Student: The target is Carboxypeptidase regulatory-like domain-containing protein, with this sequence: MRTTHTLIKLSSLILFAAVGGCGGGESDDLPHQAVSGTVTLDERPLAHGFIQFQPTTAEGVAAGGNVTDGKYAIDRLQGPTPGEYKVLISSSAAPESPSAPPPPPPGASTPPPADPIPAKYNTASTLTAKVEAGKENAFDFPMKSKSK

The starting design is a minibinder of 93 residues: DFFSFRFQKIQLQKRQQFMDEIRKIGGDLLTEKDEEKWYKAFQKEIKKIEKKIKKLRKQGKSEEEVIEEYKRLLYNLMEQMLEKFAEFIREKQ

In silico complex, binder last:
Amino acid sequence: MRTTHTLIKLSSLILFAAVGGCGGGESDDLPHQAVSGTVTLDERPLAHGFIQFQPTTAEGVAAGGNVTDGKYAIDRLQGPTPGEYKVLISSSAAPESPSAPPPPPPGASTPPPADPIPAKYNTASTLTAKVEAGKENAFDFPMKSKSK
Amino acid sequence: DFFSFRFQKIQLQKRQQFMDEIRKIGGDLLTEKDEEKWYKAFQKEIKKIEKKIKKLRKQGKSEEEVIEEYKRLLYNLMEQMLEKFAEFIREKQ
């Protein structure tokens, strides 16, 4: 395939790996993407946390998942759509049992403790990710404590 | 804003937990089509809860009171929908 008239069409159809032909992917117009990666704090795996992808483009869809032992994975069904995202990371206590009793009524609980993750990775996050269709969306987030 | 971040975190965690549970209960009987249907139904019910929470905020309740009520409503919703899902799976056998 050496003619120039097909190169633009093949490159614009990266979704099916166009150089060799149809990519063979099923339902390749699905908007949601799986995302995965690692999260560390001071070079140690974040034992328990949550990662959120908040869209910064109008067509994005918020997504998130648990961080366990420094890793996270959000499957396609729950994943973000292609676009640009602000990434927010928080720490959490160990996961609760699914059979845990219901929480107490409003007003009976104490305020939650402050999140130990620095604000620049959390409420004032500067972390970003670009989610793309047809690509492995793997994002790693090395973090450092504010006073270290 | 900070309240929106906490609210979104709670919702996303509950949605993930619901998906994990229906996959566990359904096993090989859960098709991708049914998985998506139940997930969307769960999201629709969450939107109804959010309307109730907006009313509670207008009543001047503290942020902590609103968050705790949201958690309570989501917990009850999940328990109810998992029970219905378990029945749905039993009927597939």

How does it sit on the target?

Tutor: All the structures and binding effects here are computed, not measured. Helix 1 lies across the target's strands. Its F5 rests against target Q52, L88, N122 and T123, with F2 also at T123. Binder K9, L12 and Q13 gather around target F50, and K9 hydrogen-bonds to target S90. Further along, binder Q16 hydrogen-bonds to target N66, and binder R23 forms a salt bridge with target D75. The target's helical L77 meets binder M19 and, from helix 2, E35, E36 and Y39.

Student: The first trial makes the binder substitutions Q16S/Y39L. Does this variant hold onto the target as well as before?

Tutor: Yes, and it is predicted to hold even better. The short serine gives up the hydrogen bonds to target N66, while leucine keeps target L77 but leaves Q78. The binder shifts, and its R15 gains a hydrogen bond to the backbone of target Q78. The new seating may outweigh the losses, though neither substitution is tested alone. Both carry forward in the running best.

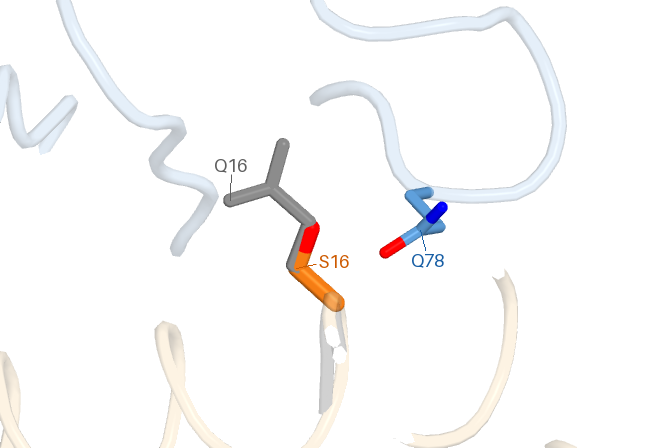
Q16S is shown near target Q78, with the old side chain gray, the new one orange and the target blue. These views use one predicted model apiece and draw its polar contacts as dashes; the text goes by what most predictions agree on, which may be fewer bonds.

Student: After R23Q/K92H, does binding go down?

Tutor: Yes, predicted binding goes down. Neutral glutamine cannot replace arginine's salt bridge to target D75. Position 92, in helix 3, has no lasting contact either way, so the lost charge pair is the likelier cause.

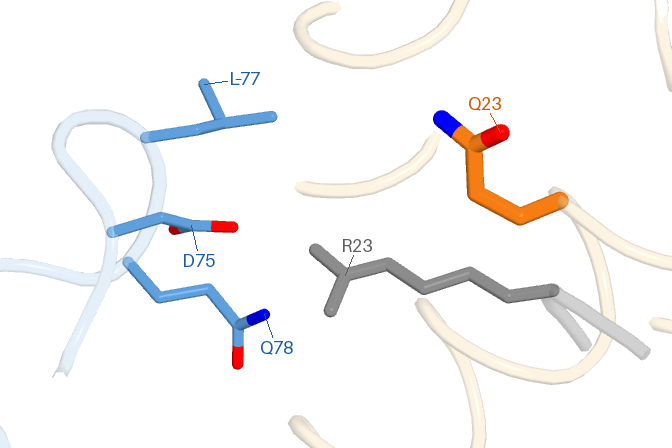
R23Q is shown with target D75, L77 and Q78.

Student: Is L39I/R90Q/E91D harmful or helpful to the complex?

Tutor: Harmful, by the predictions. Isoleucine branches closer to the backbone than leucine, and here it loses target L77. In helix 3, position 90 stays off the target and position 91 loses a faint contact with target R2. Isoleucine's shape or aspartate's weaker preference for helices could be responsible.

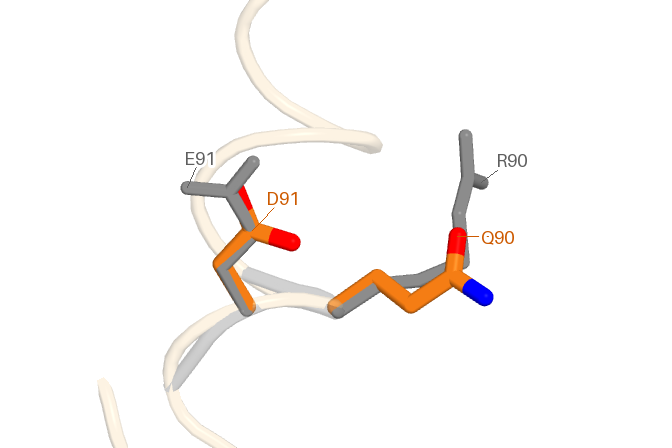
E91D and R90Q are shown, with no target residue close enough to draw.

Student: Is F2Q/L39V harmful or helpful?

Tutor: Very harmful, as modelled. Glutamine still lies against target T123, but replaces an aromatic ring with a polar amide. Valine loses target L77 and only grazes Q78. Binder M19 and E35 move onto L77, apparently without making up for the reduced hydrophobic surface at the two substituted sites.

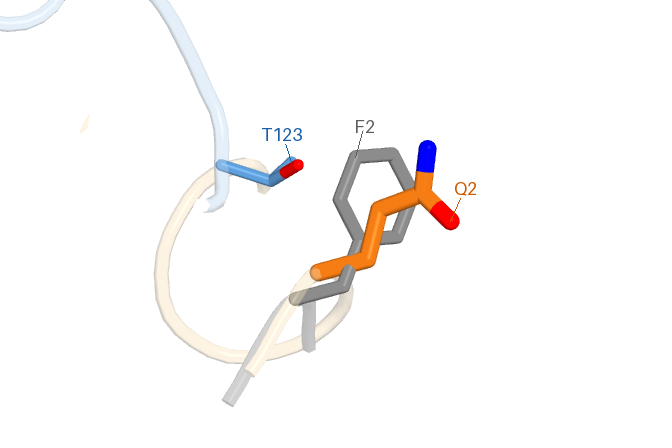
F2Q is shown beside target T123.

Student: Is F2R/R23Y neutral as far as binding goes?

Tutor: No, it is predicted to be detrimental. Arginine at position 2 leaves target T123, and tyrosine at 23 has no positive charge to offer target D75. Helix 1 loses contacts toward both ends, and either loss could matter.

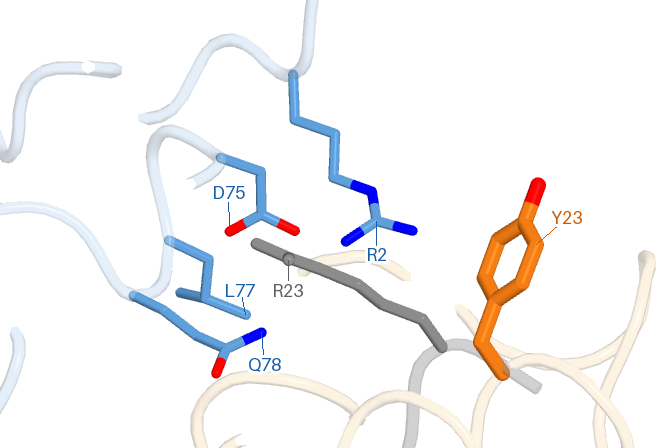
R23Y is shown with target R2, D75, L77 and Q78.

Student: Does L12V/L39F/K92Y improve binding, or is it a liability?

Tutor: It is a large predicted liability. Valine keeps target F50 and A63 and adds G64, phenylalanine covers target L77 and Q78, and position 92 remains unengaged, so the local contacts explain little. Elsewhere, binder F2 leaves target T123 and binder K9 loses its bond to target S90. The changed shapes may pull helix 1 out of position.

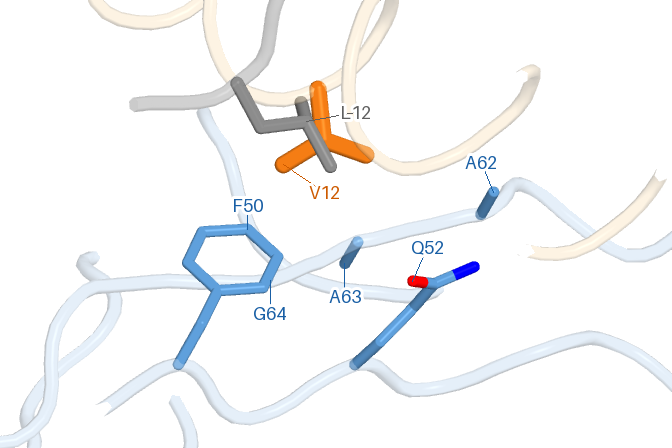
L12V is shown among target F50, Q52, A62, A63 and G64.

Student: Does the Q8G/K9Y variant hold on as well as the running best?

Tutor: No, it is expected to hold less well. Lysine lays its long chain against target F50 and Q52 and hydrogen-bonds to S90, whereas tyrosine keeps only F50. Binder Q8 makes just light contacts, but a flexible glycine there may also loosen helix 1.

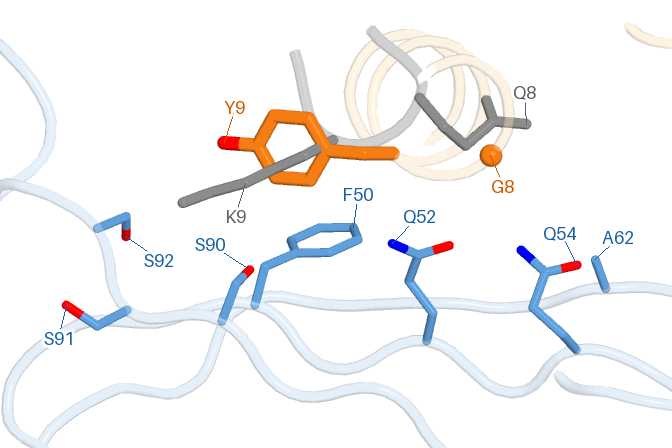
K9Y and Q8G are shown with target residues including F50, Q52, Q54 and S90.

Student: Does binding fall with F5L/L12T/Q93R?

Tutor: Yes, predicted binding falls sharply. Leucine at 5 keeps target L88 but misses Q52 and N122, which the ring reaches. Threonine at 12 puts a polar group near target F50 and trades A63 for G64, while binder R15 loses its bond to target Q78. The terminal residue 93 stays off the interface, so the helix 1 substitutions are the likelier culprits.

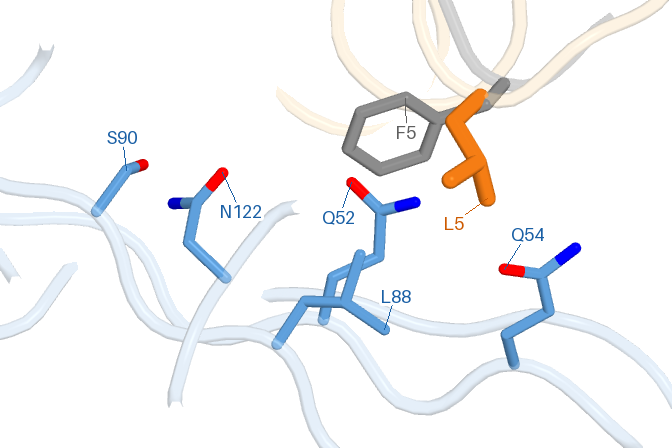
F5L is shown with target Q52, Q54, L88, S90 and N122.

Student: Does E36F/L39R/K40Y help or harm the complex?

Tutor: It harms the modelled complex. Yet helix 2 gains contacts: phenylalanine adds target H32, tyrosine reaches target S27, and arginine hydrogen-bonds to target H32 and the backbone of L77 and G79. Binder R15 loses its bond to target Q78, and partly burying a charge at 39 may be costly, but the contacts give no clear explanation.

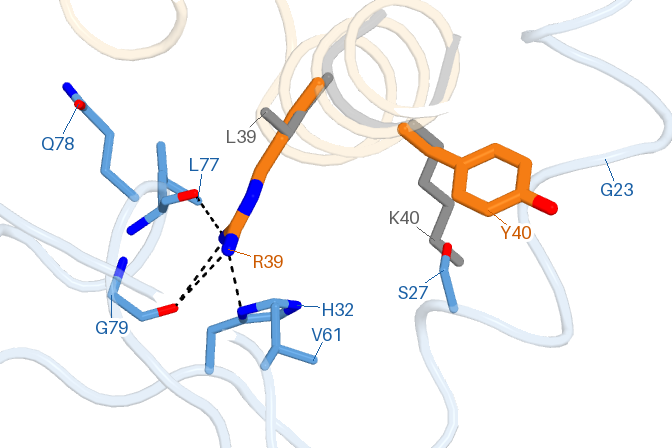
L39R and K40Y are shown with target residues including S27, H32, L77, Q78 and G79.

Student: And is Q8S/K40E/E91P harmful or helpful?

Tutor: Strongly harmful in the prediction, with the binder sitting in a different pose. Serine still brushes target Q52 and Q54, position 40 stays unengaged, and position 91 loses its faint touch on target R2. Such small contact changes hardly explain it. Proline may disturb the end of helix 3, or the charge reversal may alter how helix 2 sits.

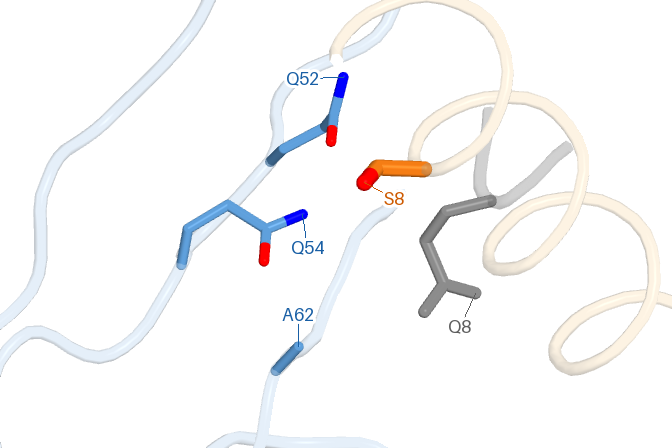
Q8S is shown with target Q52, Q54 and A62.

Student: Is F2V/K9I a neutral change?

Tutor: No, computed binding is far worse. Valine loses target T123. Isoleucine only skims target F50, Q52 and S90, and its side chain cannot form lysine's hydrogen bond. Both replacements are shorter and branch near the backbone, so they probably lack the reach these sites need.

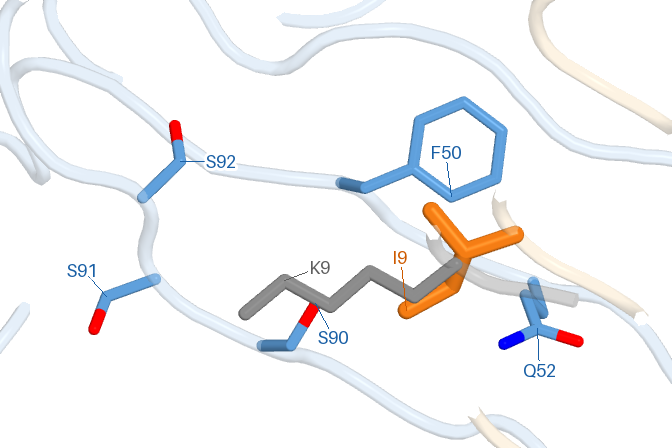
K9I is shown with target F50, Q52, S90, S91 and S92.

Student: Is L39Y/F88V an improvement or a liability?

Tutor: Neither; predicted binding is about the same, and the running best stands. The restored tyrosine lies against target L77 and Q78, binder R15 switches its backbone partner from target Q78 to A62, and position 88 in helix 3 stays off the target. This hints that the earlier gain owes more to Q16S than to Y39L, though F88V clouds the comparison.

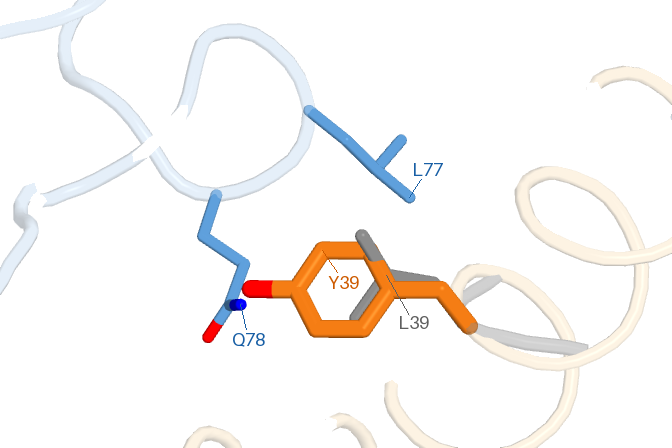
L39Y is shown beside target L77 and Q78.

Student: Does the K40L/E91W variant still hold on as well?

Tutor: Yes, about as well in the predictions, and it is not carried forward. Binder F5 regains target T123, but neither new side chain settles against the target. Added hydrophobic surface seems to bring little without a partner.

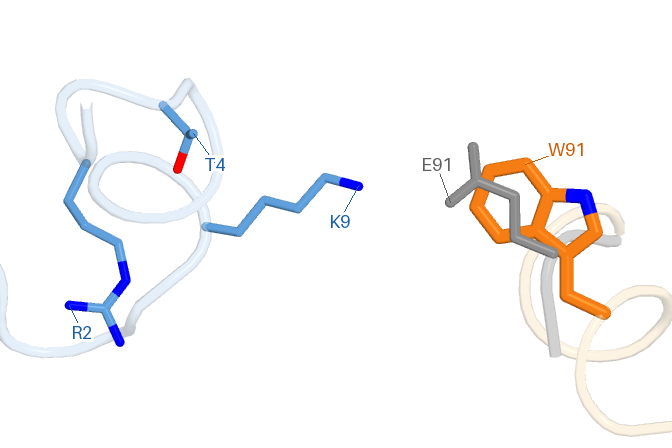
E91W is shown with the target's R2, T4 and K9.

Student: After S16V/E21S/Y70F, does binding go down?

Tutor: No, predicted binding goes up instead. Serine at 16 only grazes target Q78, while valine also lightly touches F50, G64, G65 and N66. The new S21 brushes target P98, and position 70 in helix 3 has no lasting contact. Binder F5 regains target T123, and binder R15 adds a bond to the backbone of target A62. Valine may fill a shallow space over the strands, but its effect is not isolated. All three substitutions join the running best.

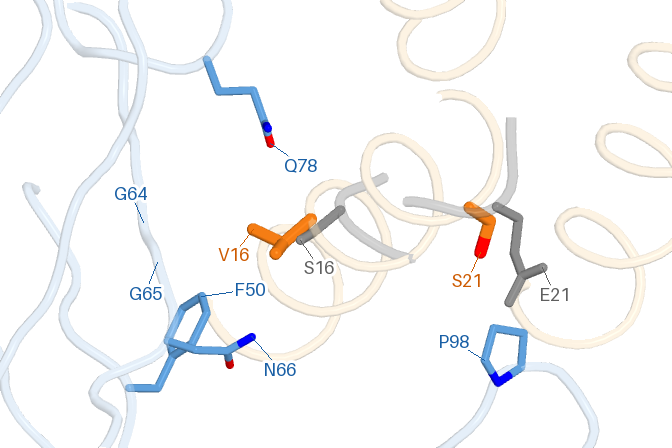
S16V and E21S are shown with target F50, G64, G65, N66, Q78 and P98.

Student: Is Q13W/R15F harmful or helpful to the complex?

Tutor: Very harmful, as predicted. Phenylalanine cannot make arginine's hydrogen bonds to the backbone of target A62 and Q78. The binder adopts another pose, with position 13 moving from target F50 to Q52, A63 and G64. The lost bonds, tryptophan's bulk or both may dislodge it.

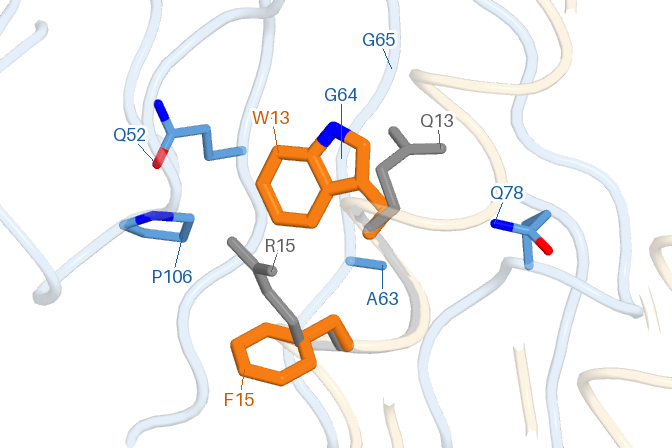
Q13W and R15F are shown with target Q52, A63, G64, G65, Q78 and P106.

Student: Does E64L/K84E hurt or help?

Tutor: Neither, as far as the predictions show, so it is not kept. Both sites lie in helix 3. Position 64 loses only a glancing contact with target S109, and position 84 has no steady partner with either charge.

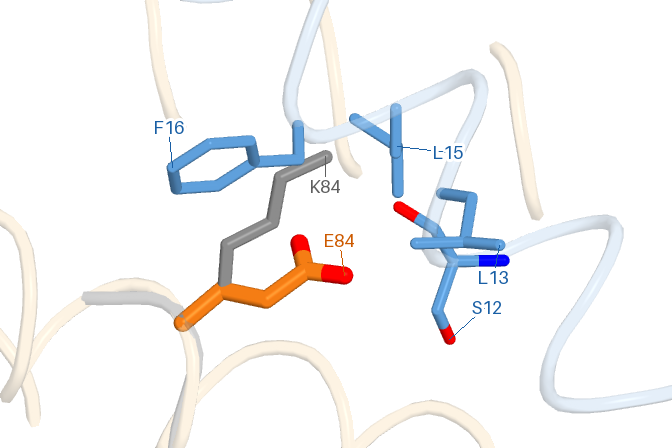
K84E is shown with target S12, L13, L15 and F16.

Student: Which design is best overall?

Tutor: The one carrying Q16V/E21S/Y39L/Y70F relative to the start. It is predicted to bind better than the starting design, and its interface is modelled with confidence. Its sequence is: DFFSFRFQKIQLQKRVQFMDSIRKIGGDLLTEKDEEKWLKAFQKEIKKIEKKIKKLRKQGKSEEEVIEEFKRLLYNLMEQMLEKFAEFIREKQ

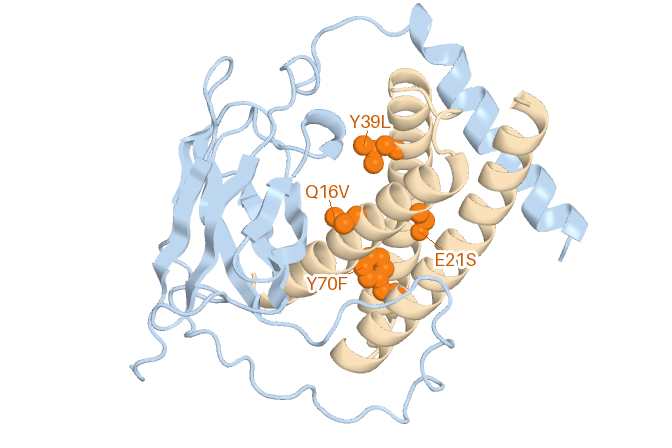
The final complex is shown with the target pale blue, the binder pale orange and the side chains that differ from the start as orange spheres.

Student: What does this target want from a binder?

Tutor: The predictions favor an interface carried mainly by helix 1, although grouped substitutions make each preference an inference. They favor phenylalanine at binder positions 2 and 5, for the patch around target L88, N122 and T123. Around target F50, they favor leucine at 12, glutamine at 13 and a long lysine at 9 that also reaches target S90. Arginine suits 15, for the backbone of target A62 and Q78, and 23, for the charge of target D75. A compact valine suits 16, and leucine or tyrosine at 39 covers target L77.

They disfavor designs that remove those arginines, put short, early-branching side chains at 2, 9, 12 or 39, or bring glycine or proline into the helices. Extra contacts from bulky residues are no assurance of better predicted binding.